User: What surface does this antibody Fv cover on its target, a YCII-related domain-containing protein from Bacteroidota?

Target: MKLLFKTANPETLKSAIIRKIEDAELKTWSILESGEVKYLKHTQQWGDKGVILLTTDTEKGALVVKVLKFPSVTEELKDFEGYYYGRFCEIIFVNFPGRFTSIERIGV

Starting Fv: VH: QVQLVQSGAEVKKPGASVKVSCKASGYTFRDHHMNWVRQAPGQGLEWMGWIIPRNGVPNYAQKVQGRVTMTADTSTSTAYMDLRSLRSDDTAVYYCARFYSSDTGTYDGVWGQGTTVTVSS VL: DIVMTQTPLSLSVTPGQPASISCKSSQSSLYLIFTPIIYWYLQKPGQPPQLLIYKNSNRASGVPDRFSGSGSGTDFTLKISRVEAEDVGIYYCMQKLDRDYTFGQGTKVEIK

A model of the two together, with the target as the first chain:
């Protein structure tokens, strides 16, 4: 499953979310960086099983949001990813309400 | 060129407070975390926390939580670290530093010259 | 909170010989899908620390190629292929986790 947040400038929205976390304005979130990629990690119970990956789709004008499971976690992604998407949506609705126009769920 | 210049040495008694300043030049002060690191005589480095000057939000190390206040004045490009209820084991050289950050294009580490704070009765 | 453990704490090296410094993070490897991000600093006598290695293996500007960083899991290494007199000082590893930073205890490198 993934979510598409329709926005006129997906790269700017992605950068703004990451910067807000790095500047400690969202203290229940942190950045987990590996190689050249920055992942959003919740610092409490909603961060024990995976991370949020933000990418962009310039052709669709969307911020693309996906939950990735840690390799050591035996629970299936489909059984917990909804909680992670819910916590991420809180970030967007509370802190960036004017920065997107619609949300589309892609996949199961 | 990036430069961090700190205030001069301080001698304090136990129970007093000290406020160390760090004036930045050569970069956009408000956009970078300012870290504070201390080093007791003959000891290693200890991270104390940072502040982001743009919004004045600090992040403190647990060991100094409750005794430290970090502030920043964007009009003078100056960061401050105020340590209260001083004890003898607070005797150290105090550094301000701008750490590596790929987000802000910071690929070097820049450190102030250090401020010696001596706490003795 | 994490702890960064350096070994050895002191190292005496003949000029021209290699040196190796180990740094171990107490961060649980069971929760890591990614390699921790490690930095290496050198503090020369009477000076502030200076950055040598960022993001595990990248040399900072002006750092000679005899310095190299590596590691996997929670174990990281700084190597100096040929120690020179200018390399004396105290070496620190540092990890960023979340928004916090933690230094190792330091490794003093001396020329014998």
């Amino acid at each position: 499953m993934k979510l598409l947040f329709k926005t006129a400038n997906p790269e700017t929205l992605k950068s703004a979310i990451i910067r807000k976390i790095e500047d400690a304005e969202l203290k229940t979130w942190s950045i987990l960086e590996s190689g050249e990629v920055k992942y959003l990690k919740h610092t409490q119970q909603w961060g024990d099983k995976g991370v949020i990956l933000l990418t962009t789709d310039t052709e669709k004008g969307a911020l693309v949001v996906k939950v990735l499971k840690f390799p050591s976690v035996t629970e299936e992604l489909k059984d917990f990813e909804g909680y992670y998407y819910g916590r991420f949506c809180e970030i967007i609705f509370v802190n960036f309400p004017g920065r997107f126009t619609s949300i589309e769920r892609i996949g199961v | 060129q990036v430069q961090l210049v700190q205030s001069g040495a301080e001698v304090k008694k136990p129970g007093a407070s000290v406020k160390v300043s760090c004036k930045a030049s050569g970069y956009t002060f408000r956009d970078h975390h300012m870290n504070w690191v201390r080093q007791a005589p003959g000891q290693g480095l200890e991270w104390m926390g940072w502040i982001i000057p743009r919004n004045g939000v600090p992040n403190y190390a647990q060991k100094v939580q409750g005794r430290v206040t970090m502030t920043a004045d964007t009009s003078t490009s100056t960061a401050y670290m105020d340590l209260r209820s001083l004890r003898s084991d607070d005797t150290a050289v105090y550094y301000c530093a701008r750490f590596y950050s790929s987000d802000t294009g910071t690929y070097d580490g820049v450190w102030g010259q250090g401020t010696t704070v001596t706490v003795s009765s | 909170d994490i702890v960064m453990t350096q070994t050895p704490l002191s190292l005496s090296v003949t000029p021209g010989q290699p040196a190796s410094i180990s740094c171990k993070s107490s961060q649980s490897s069971l929760y890591l899908i990614f390699t921790p991000i490690i930095y290496w600093y050198l503090q020369k006598p009477g000076q502030p620390p200076q950055l040598l290695i960022y993001k595990n293996s990248n040399r900072a500007s002006g750092v000679p190629d005899r310095f190299s960083g590596s590691g996997s899991g929670t174990d990281f290494t700084l190597k100096i292929s040929r120690v020179e007199a200018e390399d004396v000082g105290i070496y620190y590893c540092m990890q960023k986790l979340d928004r916090d930073y933690t230094f190792g205890q330091g490794t003093k490198v001396e020329i014998k």

Reply: VH covers a largely acidic helix and loop, from target Arg19 to Glu25. VL lies across the strand from target Trp29 to Ser34 and reaches the loop around target Phe70. Binder residues carry a VH or VL label, unlabelled ones belong to the target, and numbering is sequential along each chain. Every structure here is computed, and every binding outcome is inferred from those models rather than measured.

User: With the starting Fv as the reference, what does VL phenylalanine 34 to tyrosine do?

Reply: Predicted binding is reduced. VL Phe34, in CDR-L1, nestles against Leu32, Ser34, Tyr39 and Phe70. The tyrosine design cannot be placed reliably on the target, so a poor fit for the added hydroxyl is only a guess. The reference stays.

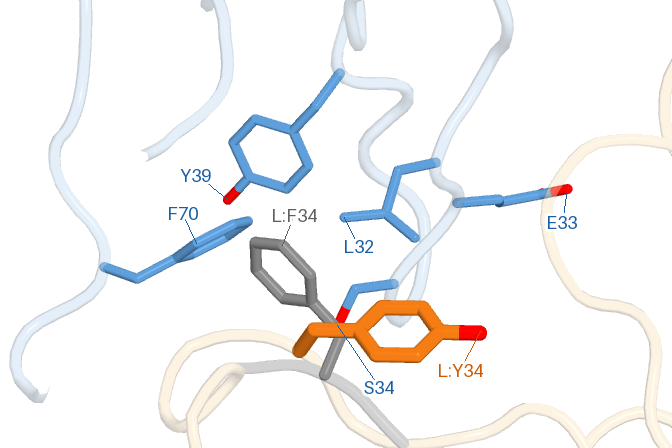
VL phenylalanine 34 to tyrosine, with the old side chain gray, the new one orange, and target Leu32, Glu33, Ser34, Tyr39 and Phe70 blue. These views use one predicted model apiece and draw its polar contacts as dashes; the text follows the consensus of the predictions, so the two can differ.

User: And VL leucine 30 to histidine?

Reply: This also reduces predicted binding, so leucine stays. VL Leu30, in the same loop, only grazes Ser72. With histidine the modelled complex is too uncertain to show what causes the loss.

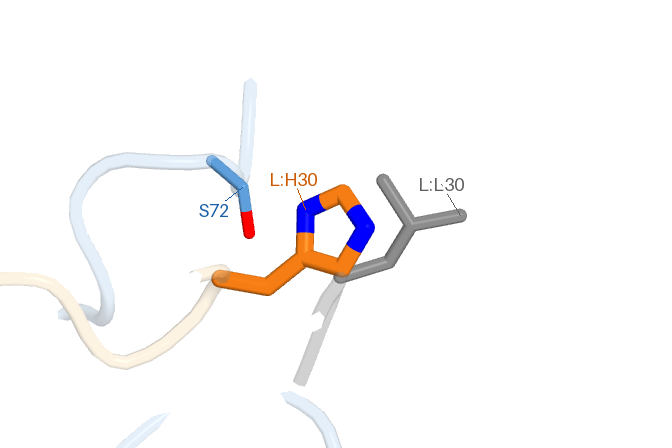
VL leucine 30 to histidine, with target Ser72.

User: What about VL isoleucine 33 to glycine?

Reply: Predicted binding is greatly improved, and this design becomes the reference. VL Ile33 rests on Pro71, whereas glycine merely brushes Ser34. Meanwhile VL Leu30 settles against Phe70, and VH Trp50 leaves Ala24. Removing the branched side chain may let CDR-L1 fit the surface better.

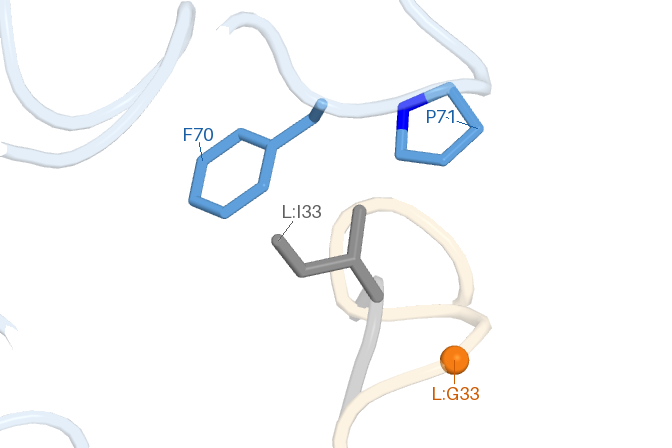
VL isoleucine 33 to glycine, with target Phe70 and Pro71.

User: How does VH histidine 33 to phenylalanine fare?

Reply: It reduces predicted binding and is set aside. VH His33, in CDR-H1, hydrogen-bonds to Asp23. Phenylalanine has no polar group for that job and only skims Glu22 and Asp23. VL gains hydrogen bonds to Ser72 and Leu26, but these apparently do not offset the damage in VH, which also loses bonds to Arg19 and Glu25.

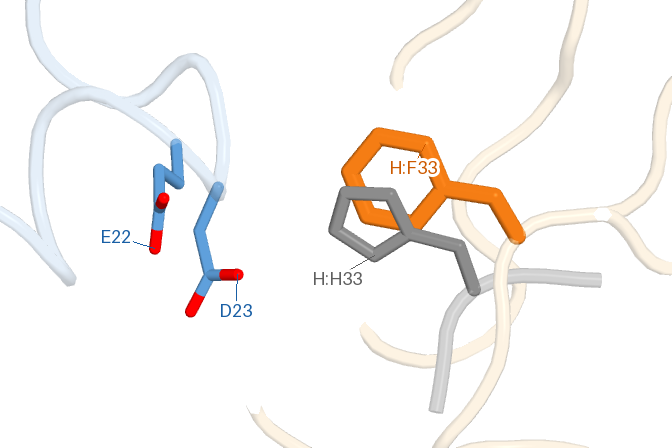
VH histidine 33 to phenylalanine, with target Glu22 and Asp23.

User: What happens with VH aspartate 103 to serine?

Reply: Predicted binding improves, and the substitution joins the reference. VH Asp103, in CDR-H3, forms a salt bridge with Lys38 but sits near the negatively charged Glu22. Serine has only a glancing contact with Arg19, while VH Tyr100 gains a hydrogen bond to Glu22 and VH Asp31 a salt bridge to Arg19. Relief of repulsion plausibly outweighs losing both the Lys38 bridge and the contact of VL Leu30 with Phe70.

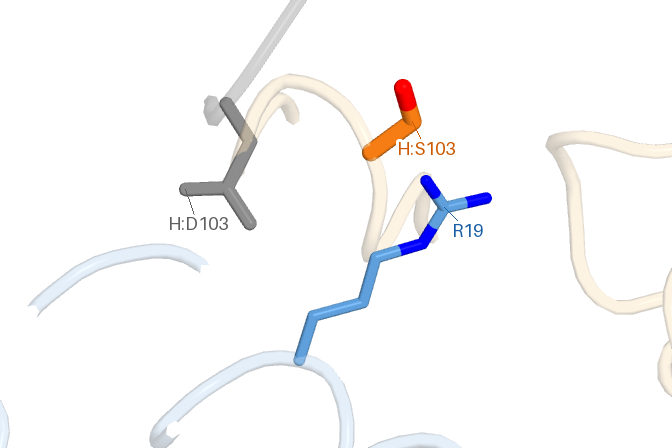
VH aspartate 103 to serine, with target Arg19 and the old binder laid onto the new pose.

User: And VH tyrosine 107 to glycine?

Reply: Predicted binding is essentially unchanged, so the reference holds. VH Tyr107 hydrogen-bonds to Glu33, while glycine makes no lasting contact. Elsewhere in CDR-H3, VH Ser102 bonds to Lys38, and VH Ser103 replaces VH Tyr100 as the partner of Glu22. Either these shifts compensate, or the bond to Glu33 contributes little.

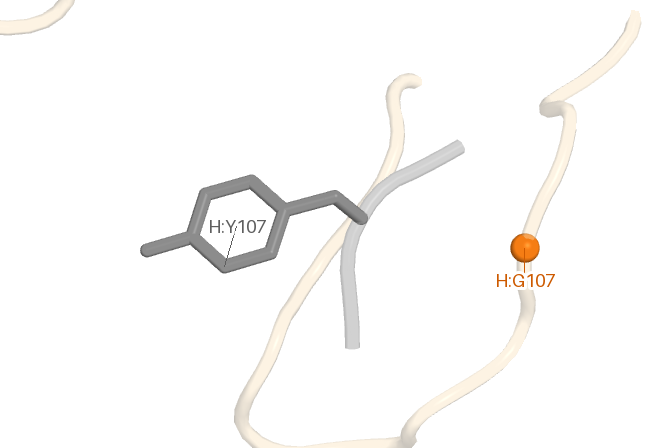
VH tyrosine 107 to glycine, with the old binder laid onto the new pose and no target residue near enough to draw.

User: What does VH glycine 109 to serine do?

Reply: It improves predicted binding and is carried into the reference. Neither residue at this CDR-H3 position holds a contact with the target. VH Ser102 gains a hydrogen bond to Lys38, VH Ser103 takes over Glu22 from VH Tyr100, and VH Asp31 trades its Arg19 salt bridge for a backbone hydrogen bond. The previous design shows these same shifts without benefit, so they do not explain the gain alone. Serine, being less flexible than glycine, may steady the loop.

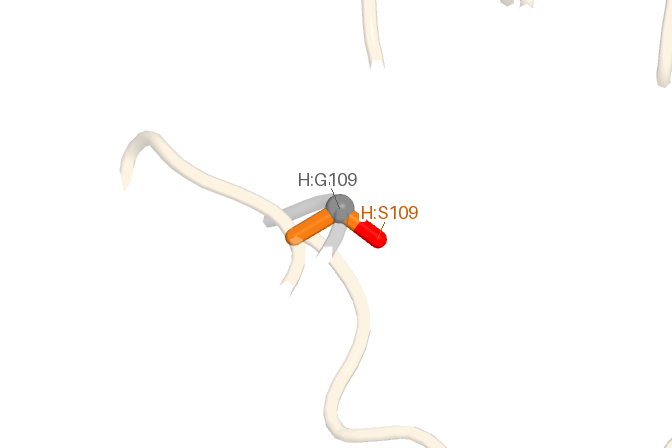
VH glycine 109 to serine, with no target residue near enough to draw.

User: How about VL aspartate 98 to glycine?

Reply: Predicted binding stays about level, and the reference keeps aspartate. VL Asp98, in CDR-L3, lies against Ser30 and hydrogen-bonds to the backbone of Ile31. Glycine bonds to that backbone through its own, which suggests that the side chain is dispensable.

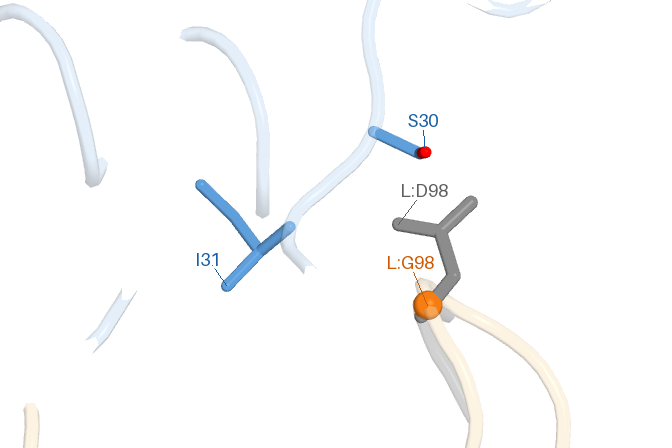
VL aspartate 98 to glycine, with target Ser30 and Ile31.

User: And VH isoleucine 52 to phenylalanine?

Reply: Predicted binding is sharply reduced, so isoleucine stays. Both residues press against Asp23 from CDR-H2, but with phenylalanine, Asp23 loses its hydrogen bond from VH His33 and its contact with VH Trp50. The larger ring probably crowds these neighbours out of position.

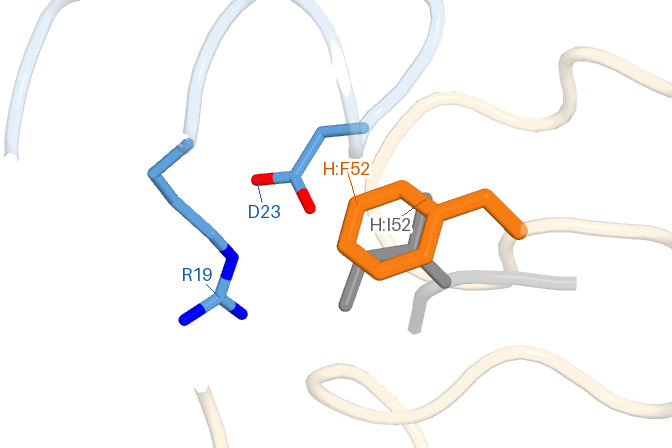
VH isoleucine 52 to phenylalanine, with target Arg19 and Asp23.

User: What about VH histidine 33 to lysine?

Reply: The result is a large reduction in predicted binding, and the reference stands. Lysine bonds to the backbone of Glu22 in place of histidine's bond to Asp23. VH Trp50 also leaves Asp23, and the bonds from VH Asp31 to Arg19 and VH Ser102 to Lys38 disappear. A positive charge seems unable to replace histidine's shape and reach, even beside an acidic patch.

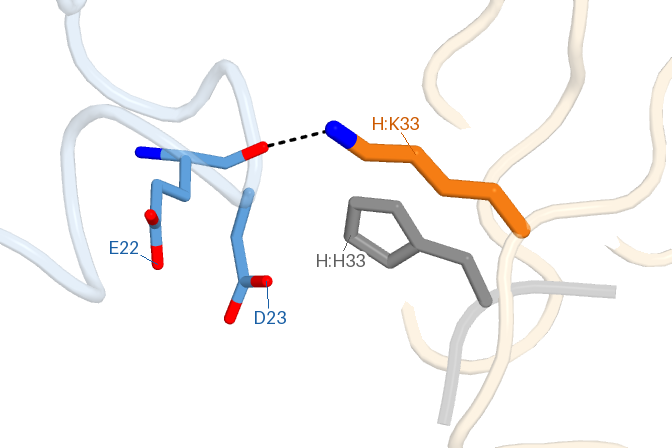
VH histidine 33 to lysine, with target Glu22 and Asp23.

User: How does VL glycine 33 to tyrosine fare?

Reply: Predicted binding is reduced, so glycine remains. Where glycine lightly meets Ser34, tyrosine leans on Pro71, as isoleucine does. VL Leu30 loses its contact with Phe70, which the current reference has regained, and VL Asp98 loses its bond to Ile31. Both bulky residues trail glycine, suggesting that this spot needs room or backbone freedom.

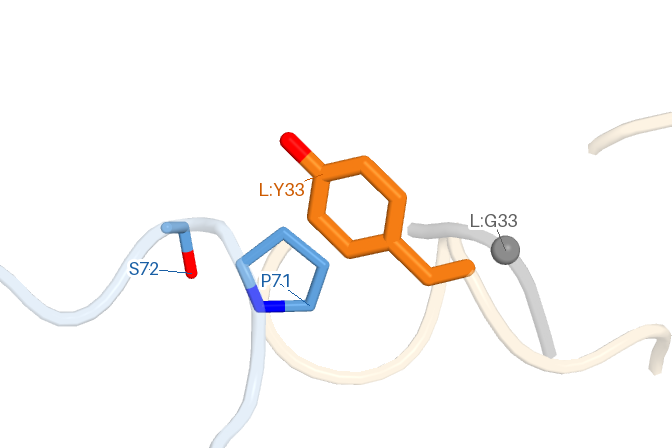
VL glycine 33 to tyrosine, with target Pro71 and Ser72.

User: And VH aspartate 31 to threonine?

Reply: There is no appreciable change in predicted binding, and the substitution is not kept. Both residues hydrogen-bond to Arg19 through the CDR-H1 backbone, which probably explains why either side chain serves.

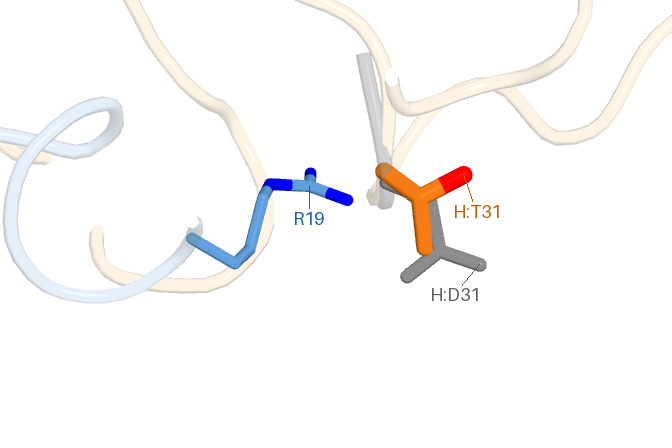
VH aspartate 31 to threonine, with target Arg19.

User: What does VH histidine 33 to phenylalanine do in the current reference?

Reply: Here predicted binding is greatly reduced, and histidine is retained. The hydrogen bond to Asp23 again gives way to faint contact with Glu22 and Asp23. VH Asp31, VH Trp50 and VH Ser102 lose their holds on Arg19, Asp23 and Lys38 respectively. A new salt bridge from VL Asp98 to Lys41 apparently cannot make up for that.

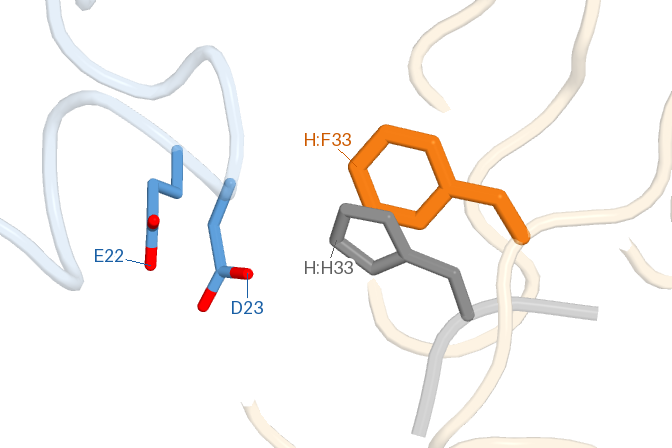
VH histidine 33 to phenylalanine, with target Glu22 and Asp23.

User: What happens with VH arginine 54 to aspartate?

Reply: It strongly reduces predicted binding, so arginine stays. VH Arg54, in CDR-H2, forms salt bridges with Asp23 and Glu25, despite lying near the positive Arg19. Aspartate makes no stable contact and is probably repelled by those acids. Across the interface, VL Phe34 also comes away from Tyr39 and Phe70.

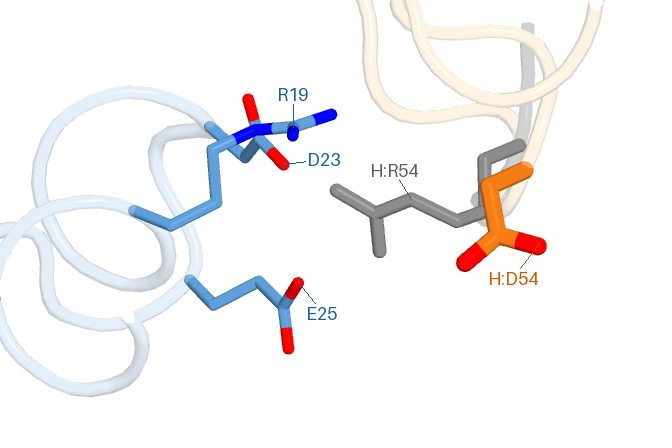
VH arginine 54 to aspartate, with target Arg19, Asp23 and Glu25.

User: Which design ranks highest overall?

Reply: The one combining VL isoleucine 33 to glycine, VH aspartate 103 to serine and VH glycine 109 to serine. Its predicted binding is greatly improved over the start, and its interface is modelled with confidence.

Its sequence: VH: QVQLVQSGAEVKKPGASVKVSCKASGYTFRDHHMNWVRQAPGQGLEWMGWIIPRNGVPNYAQKVQGRVTMTADTSTSTAYMDLRSLRSDDTAVYYCARFYSSSTGTYDSVWGQGTTVTVSS VL: DIVMTQTPLSLSVTPGQPASISCKSSQSSLYLGFTPIIYWYLQKPGQPPQLLIYKNSNRASGVPDRFSGSGSGTDFTLKISRVEAEDVGIYYCMQKLDRDYTFGQGTKVEIK

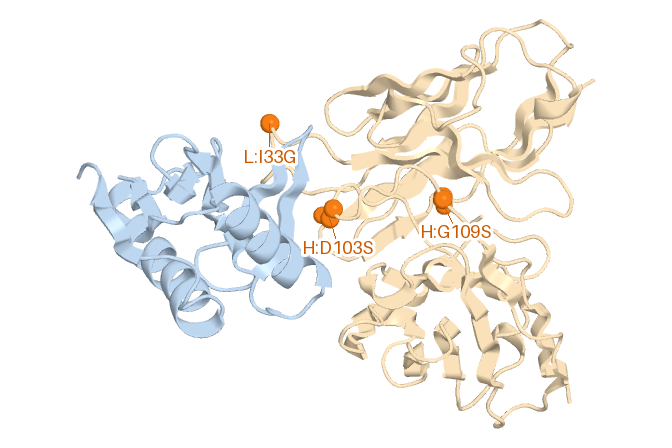
The whole final complex, with the target pale blue, the binder pale orange and the side chains that differ from the start as orange spheres.

User: So what does this target want from a binder?

Reply: Around Asp23 and Glu25, the predictions favor a precise polar fit: histidine at VH 33 for hydrogen bonding, arginine at VH 54 for salt bridges, and isoleucine at VH 52 packing alongside VH Trp50. In CDR-H3 they favor a small, neutral serine at VH 103, which in the best design bonds to both Glu22 and Lys38, and serine at VH 109, whose effect seems indirect.

Around Leu32 and Phe70, they favor the nonpolar VL Leu30 and VL Phe34, with glycine at VL 33. VL Lys55 pairs with Glu33 and Glu36, and VL Arg99 bonds to the target backbone, though no substitution tests either. VH 31, VH 107 and VL 98 each tolerate the one replacement tried.

The predictions argue against bulk at VL 33, phenylalanine at VH 52, aspartate at VH 54 or VH 103, phenylalanine or lysine at VH 33 and, with less structural support, more polar residues at VL 30 and VL 34.